Q: The target is a DUF7674 domain-containing protein from Sphingobacterium: MKIIHKSDLLPLISAEIPEVSEEVNRLSSRENIAGAIQIVVTFMKDMLQHHNLPRVRWSMMFMGWLYGRSDAAVKEIIENLFVRSFNGMKRICNPQEWQSVETKIPYSLRSVYIRQLSSL

The starting nanobody, numbered sequentially like the target, is: QVQLVETGGGLVQPGGSLKLSCAASGSISDFIRVGWYRQAPGKQRELVATMLDEGMSLSEDSVKGRFTISRDNAKNTVYLQMNSLKPEDTAVYYCNAWDTDKKSGNYWGQGTQVTVSS

Computed backbone of the complex, before any changes:
Amino acid sequence: MKIIHKSDLLPLISAEIPEVSEEVNRLSSRENIAGAIQIVVTFMKDMLQHHNLPRVRWSMMFMGWLYGRSDAAVKEIIENLFVRSFNGMKRICNPQEWQSVETKIPYSLRSVYIRQLSSL
Amino acid sequence: QVQLVETGGGLVQPGGSLKLSCAASGSISDFIRVGWYRQAPGKQRELVATMLDEGMSLSEDSVKGRFTISRDNAKNTVYLQMNSLKPEDTAVYYCNAWDTDKKSGNYWGQGTQVTVSS
Repeated sequence: MKIIHKSDLLPLISAEIPEVSEEVNRLSSRENIAGAIQIVVTFMKDMLQHHNLPRVRWSMMFMGWLYGRSDAAVKEIIENLFVRSFNGMKRICNPQEWQSVETKIPYSLRSVYIRQLSSL
Repeated sequence: QVQLVETGGGLVQPGGSLKLSCAASGSISDFIRVGWYRQAPGKQRELVATMLDEGMSLSEDSVKGRFTISRDNAKNTVYLQMNSLKPEDTAVYYCNAWDTDKKSGNYWGQGTQVTVSS
């Protein structure tokens, strides 16, 4: 299985979420994973505020796929920035919207989310 | 090096169908991410459909239900079935693939023109 490293992440995000590609390309380092993930989180929150659930679900499935193929360093950043943002996303949604998004959270990310909630 | 070649474009009337093909000329034993993009004159390139894993495919809302991405791993070929075509689907269509056998394997085809006009 191909492992996605820090240097691969920004190009993959730009290809899969073209709406953020200019903002991602303006990051000063291709290894600024934290910046790139925050841009994705901000994009998804903006899509939720505009009720664009298909774009949110697509982005969620992509991030789960990315997480599953990333090395340990990238995985840790996704866990601590992307998965940690789920409560913020939930607060933007009405219950029906959140149910629609939650059902598309890939198992790998859902497992992390549950662990984070349990270890408060 | 992997090269991607799109075929299947052409002129079609509204309501018609086309099936685009994207053949890899190199050795790709496994597509882990494939996508179709399009670019109309004077507009930015947009993602039309993507497939991350077998059975995990998504289409943009404007083409949902009309366009279907698929792949044939034995032939190293990706397809875009386009039904109920509309004039606004007129664009150059590009395929993109992430190569699991190469460390920097983000590849693009040269594109194929699709024109929907009465």

A: All structures and outcomes here are computed predictions, not laboratory measurements.

Q: What happens with Thr50Ala and Asp53Pro in the binder's CDR2 loop, plus Asp99Ser in CDR3?

A: Thr50 hydrogen-bonds to target Glu16 and rests against Trp58, Asp53 forms a salt bridge with target Arg69, and Asp99 grazes target Lys2. This candidate is predicted to bind far more weakly. No reliable pose emerges, perhaps because two polar links disappear.

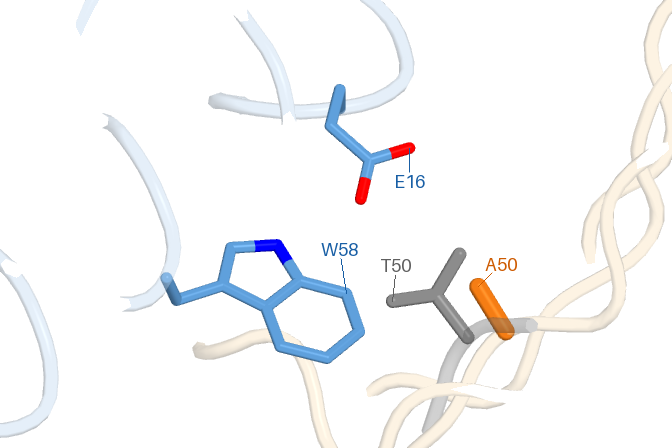
Thr50Ala beside target Glu16 and Trp58, with the old side chain gray, the new one orange and target residues blue. Throughout, dashed lines are the polar contacts of just the one model drawn; a bond that most other predictions lack is treated as absent in the text.

Q: And Asp53Met with Thr100Asp in CDR3?

A: Asp53 pairs with target Arg69, while Thr100 brushes target Lys2. The candidate scores far below the start. Methionine cannot form a salt bridge, which may contribute.

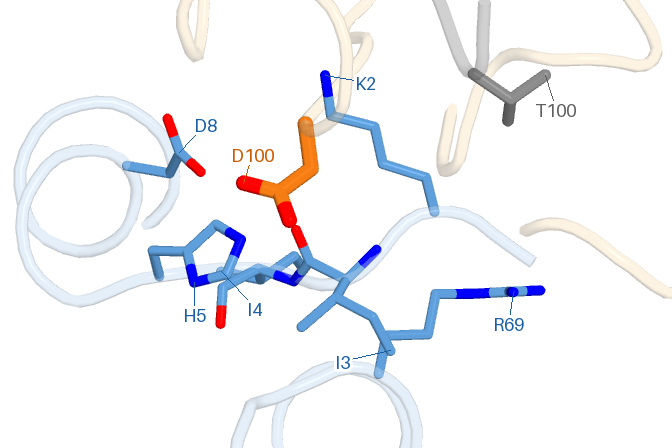
Thr100Asp overlaid on the earlier pose, near target Lys2, Ile4 and Asp8.

Q: What about Thr50Ser, Leu52Ser and Asp53Glu, all in CDR2?

A: Leu52 lies against target Phe62 and Trp65, while the other two hold target Glu16 and Arg69. The changes are predicted to diminish binding sharply. Hydroxyl and charge both survive, so nonpolar bulk or side-chain length probably matters too.

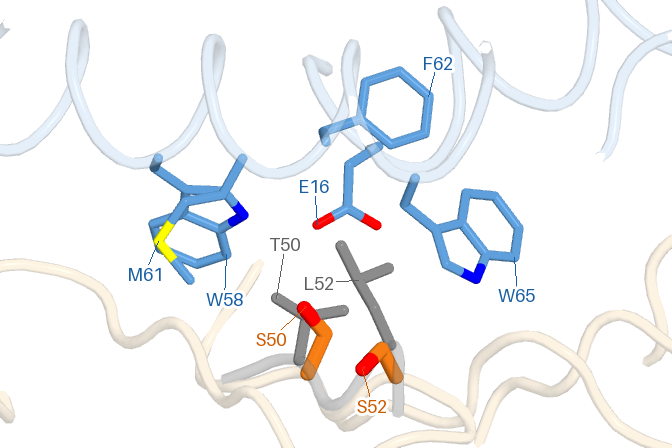
Leu52Ser and Thr50Ser overlaid on the earlier pose, near target Glu16, Phe62 and Trp65.

Q: How does Arg33Phe in CDR1 fare with Leu52Asn and Leu58Val in CDR2?

A: Arg33 forms a salt bridge with target Glu16, and the leucines cover target Trp58, Met61, Phe62 and Trp65. The candidate scores far below the start. Polar asparagine and shorter valine may cover that hydrophobic patch poorly.

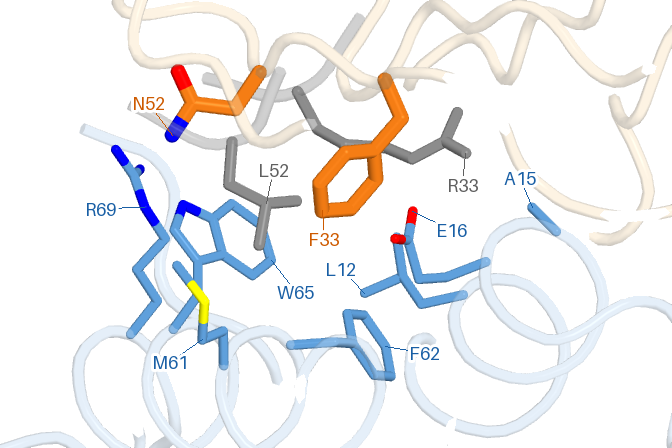
Arg33Phe and Leu52Asn near target Glu16, Phe62 and Trp65.

Q: What of Met56Lys in CDR2, with Asp99Trp and Lys103Glu in CDR3?

A: Met56 touches target Met61, Asp99 skims target Lys2, and Lys103 has no consistent partner. Predicted binding is much weaker. A charge beside nonpolar Met61 is one plausible cause.

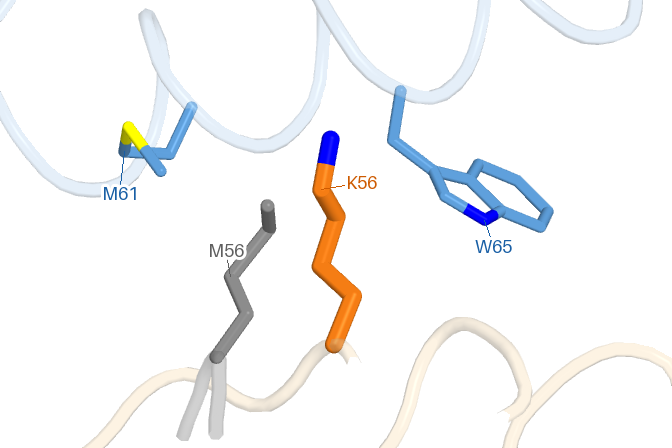
Met56Lys beside target Met61 and Trp65.

Q: And Thr50Val with Gly105Asp in CDR3?

A: Thr50 hydrogen-bonds to target Glu16, while Gly105 makes no lasting contact. This pair scores far below the start. Valine mimics threonine's shape without its hydroxyl, suggesting that bond matters, though Gly105Asp could also hurt.

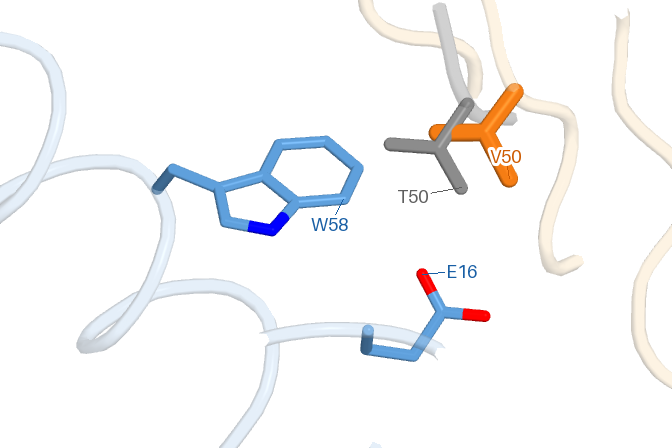
Thr50Val beside target Glu16 and Trp58.

Q: What do Arg33Gly, Leu52Trp and CDR3's Ser104Asp do?

A: Arg33 meets target Ala15 and Glu16, Leu52 meets target Phe62 and Trp65, and Ser104 lacks a regular partner. The changes are predicted to diminish binding greatly. Tryptophan may crowd the patch, and glycine may loosen CDR1.

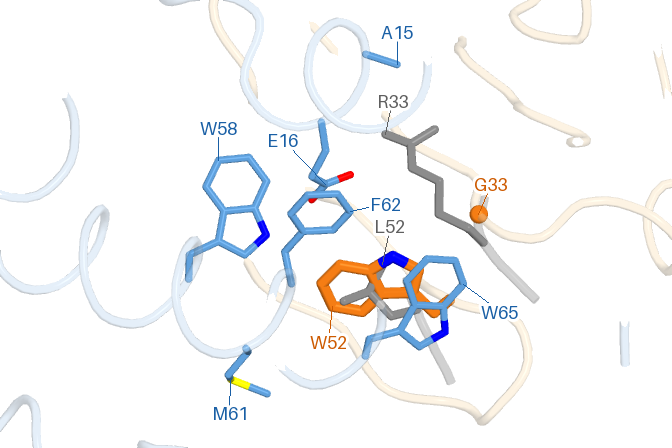
Leu52Trp and Arg33Gly near target Glu16, Phe62 and Trp65.

Q: What about Thr100Ile?

A: Thr100 only just reaches target Lys2. The change is predicted to boost binding, making this candidate the current lead. Ile100 nestles against target Lys2, Ile4 and Asp8. Its larger nonpolar surface apparently outweighs the contacts that binder Ile32 and Trp98 lose with Lys2 and Asp8, respectively.

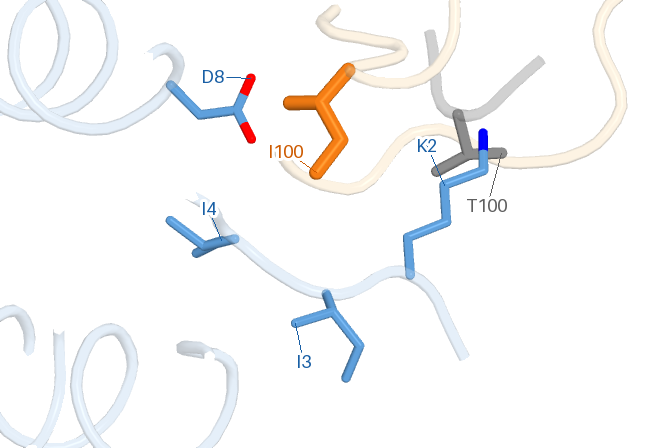
Thr100Ile near target Lys2, Ile4 and Asp8, with the old binder overlaid on the new pose.

Q: How do Asp30Arg in CDR1, Thr50Ile and Asp101Thr in CDR3 affect that lead?

A: Asp30 has a backbone hydrogen bond with target Lys2, Asp101 forms a salt bridge with that lysine, and Thr50 bonds to target Glu16. The candidate is predicted to bind far more weakly. Losing the hydroxyl, or the negative charges around Lys2, could be responsible.

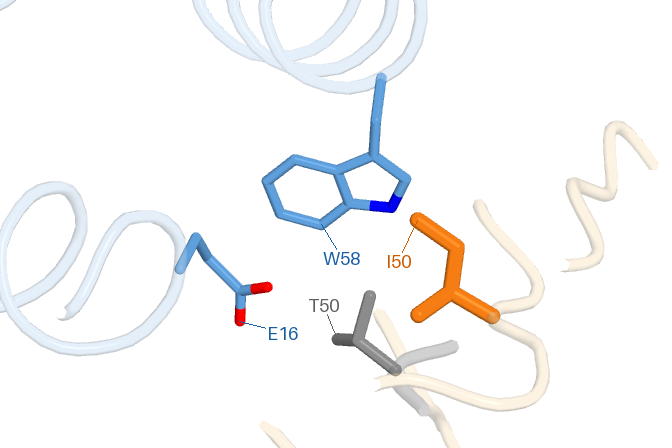
Thr50Ile beside target Glu16 and Trp58.

Q: And Asp30His, Arg33Thr and Asp53Pro?

A: On the target, Asp30 engages Lys2; Arg33 reaches Leu12, Ala15 and Glu16; and Asp53 bonds to Trp65 and Arg69. The trio scores far below the current lead. Several polar links are probably lost, and proline may distort CDR2.

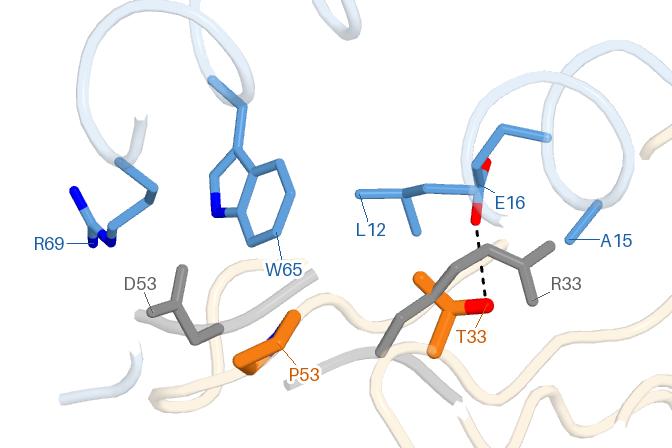
Arg33Thr and Asp53Pro near target Glu16, Trp65 and Arg69.

Q: What happens with Asp53Phe and Leu58Ile?

A: Asp53 links to target Trp65 and Arg69, and Leu58 leans on target Trp58 and Met61. The pair is predicted to diminish binding steeply. Either the missing charge or isoleucine's different branching could explain it.

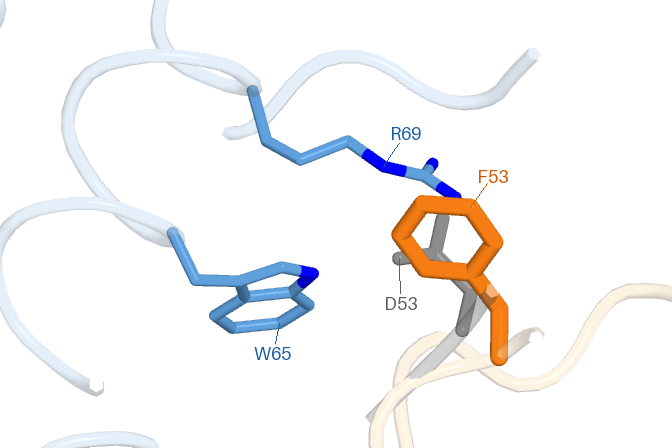
Asp53Phe overlaid on the earlier pose, beside target Trp65 and Arg69.

Q: What about Arg33Ile, Met56Phe and CDR3's Trp98Leu?

A: On the target, Arg33 bonds to Glu16 and the Ala15 backbone, Met56 touches Met61, and Trp98 covers Pro11 and Leu12. This candidate is predicted to bind more tightly, so all three changes join Ile100 in the current lead.

Ile33 sits against target Leu12, Phe56 spans target Met61 and Trp65, and Leu98 makes only glancing contact. Binder framework residue Asp61 gains a salt bridge with target Arg57, while binder Asp30 and Ile32 lose contacts. Broader hydrophobic packing may offset the arginine's lost bonds, but no single change can be credited.

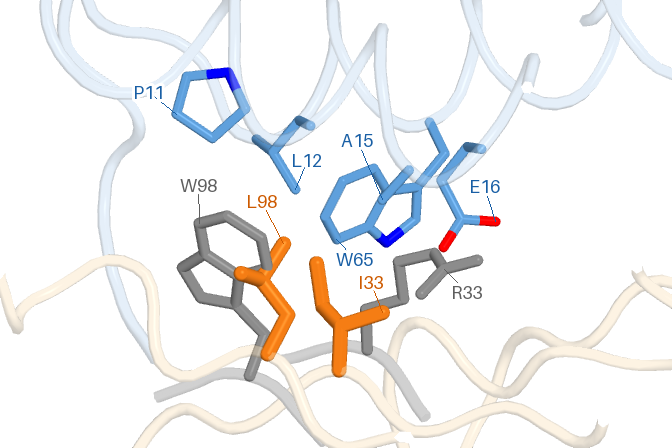
Arg33Ile and Trp98Leu near target Pro11, Leu12, Ala15 and Glu16.

Q: How does Phe31Ile in CDR1 fare with Leu52Pro?

A: Phe31 touches target Lys2 and Trp65, and Leu52 touches target Glu16, Phe62 and Trp65. The candidate scores far below the current lead. Both changes may uncover Trp65, and proline could strain the loop.

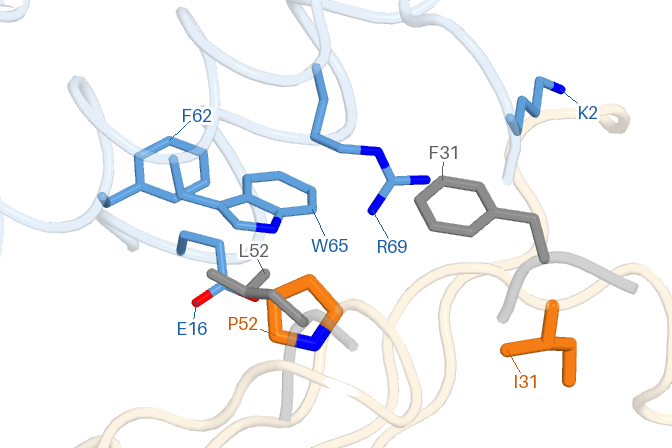
Leu52Pro and Phe31Ile near target Lys2, Phe62 and Trp65.

Q: And Phe56Ile, Leu58Ile and Ile100Ala?

A: Phe56 and Leu58 share the patch around target Met61, while Ile100 meets target Lys2, Asp8 and Leu12. Much weaker binding is predicted. Smaller or differently branched side chains probably leave gaps.

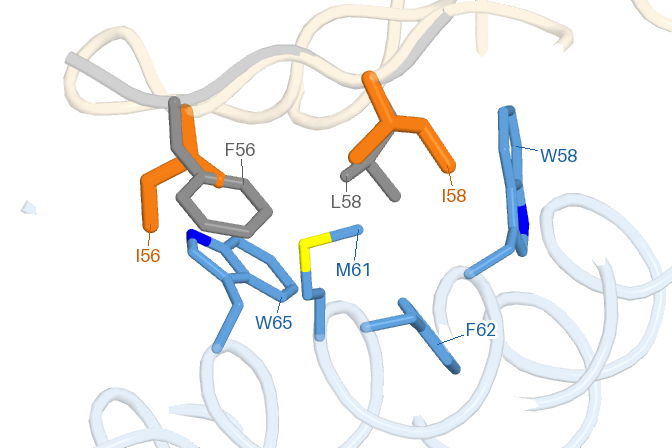
Leu58Ile and Phe56Ile overlaid on the earlier pose, near target Trp58, Met61 and Trp65.

Q: What does Glu54Asp in CDR2 do?

A: Glu54 has no stable hold on the target. The candidate scores about level with the current lead and is not kept. Asp54 touches target Met1, hydrogen-bonds to Trp65 and pairs with Arg69. However, binder Asp53 loses its bond to Trp65, and Leu52 loses target Glu16 and Phe62, so gains and losses may cancel.

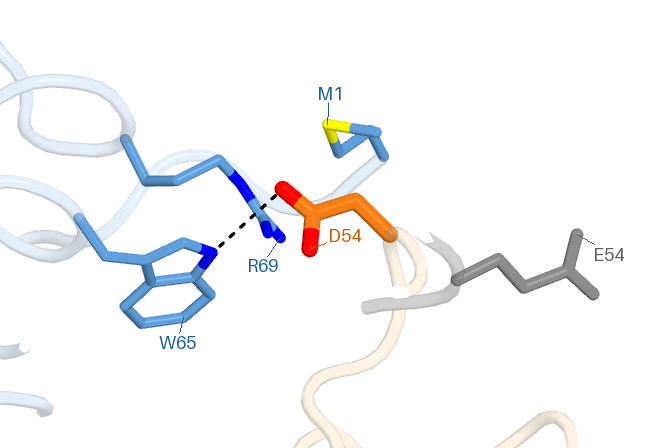
Glu54Asp beside target Met1, Trp65 and Arg69.

Q: What of Leu52Phe, Phe56Leu and Leu58Asn?

A: The existing trio covers target Trp58, Met61, Phe62 and Trp65. Replacing it is predicted to diminish binding greatly. Relocating the ring and adding a polar amide probably spoil the hydrophobic fit.

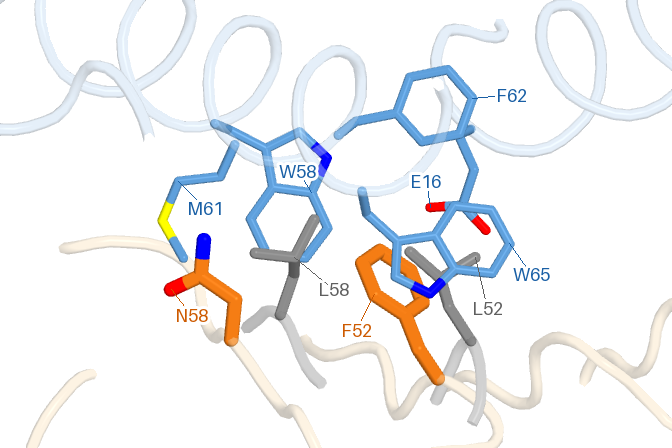
Leu58Asn and Leu52Phe near target Trp58, Met61, Phe62 and Trp65.

Q: How about Leu52Ile with Asp101Ser?

A: Leu52 adjoins target Glu16, Phe62 and Trp65, and Asp101 pairs with target Lys2. This candidate scores far below the current lead. Branching nearer the backbone may fit badly, or the lost salt bridge may be the cost.

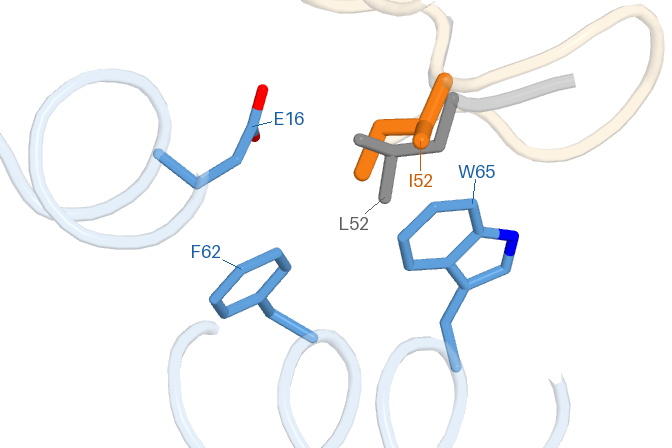
Leu52Ile beside target Glu16, Phe62 and Trp65.

Q: And Leu52Met with Glu54Asp?

A: Leu52 contacts target Glu16, Phe62 and Trp65, while Glu54 lacks a steady partner. The candidate is predicted to bind far more tightly and becomes the current lead. Met52 keeps all three contacts, and Asp54 engages target Met1, Trp65 and Arg69, although binder Asp53 again loses its bond to Trp65. Since Glu54Asp alone is neutral, methionine makes the difference here, perhaps because its flexible, unbranched chain preserves packing as Asp54 settles in.

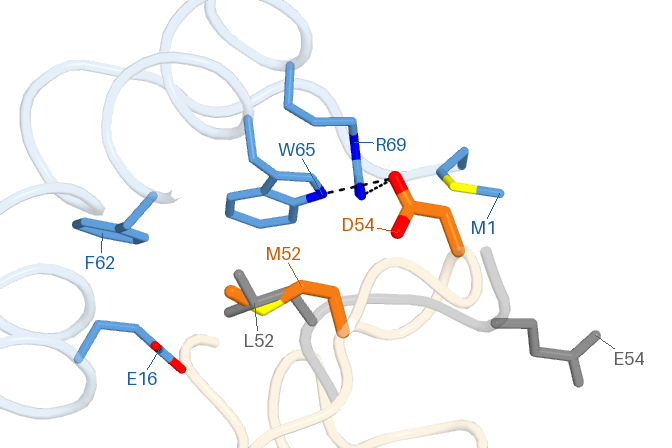
Leu52Met and Glu54Asp near target Met1, Glu16, Phe62, Trp65 and Arg69.

Q: Which design comes out best overall?

A: That last candidate, which scores far above the start and carries Arg33Ile, Leu52Met, Glu54Asp, Met56Phe, Trp98Leu and Thr100Ile: QVQLVETGGGLVQPGGSLKLSCAASGSISDFIIVGWYRQAPGKQRELVATMMDDGFSLSEDSVKGRFTISRDNAKNTVYLQMNSLKPEDTAVYYCNALDIDKKSGNYWGQGTQVTVSS

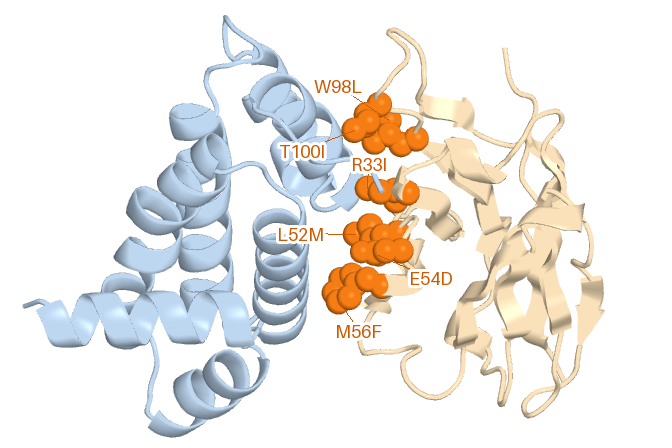
The final complex, with the target pale blue, the binder pale orange and side chains that differ from the start as orange spheres.

Q: What does this target want from a binder?

A: The predictions favor hydrophobic cover for the target's helical patch of Trp58, Met61, Phe62 and Trp65, supplied by binder Leu47, flexible Met52, aromatic Phe56 and Leu58. Binder Ile32, Ile33 and Ile100 add nonpolar packing around target Leu12.

They also favor polar anchors. Binder Thr50 hydrogen-bonds to target Glu16, and framework Tyr37 to the target's Ala15 backbone. Binder aspartates meet the target's positive charges: Asp53 and Asp54 at Arg69, Asp61 at Arg57, and Asp101 at Lys2.

The predictions disfavor replacing binder Thr50, Asp53, Leu58 or Asp101, placing polar residues on the hydrophobic patch, or putting proline, isoleucine or an aromatic ring at position 52. Those cautions are inferences, since every losing candidate combines changes and lacks a reliable pose whose contacts could explain the loss.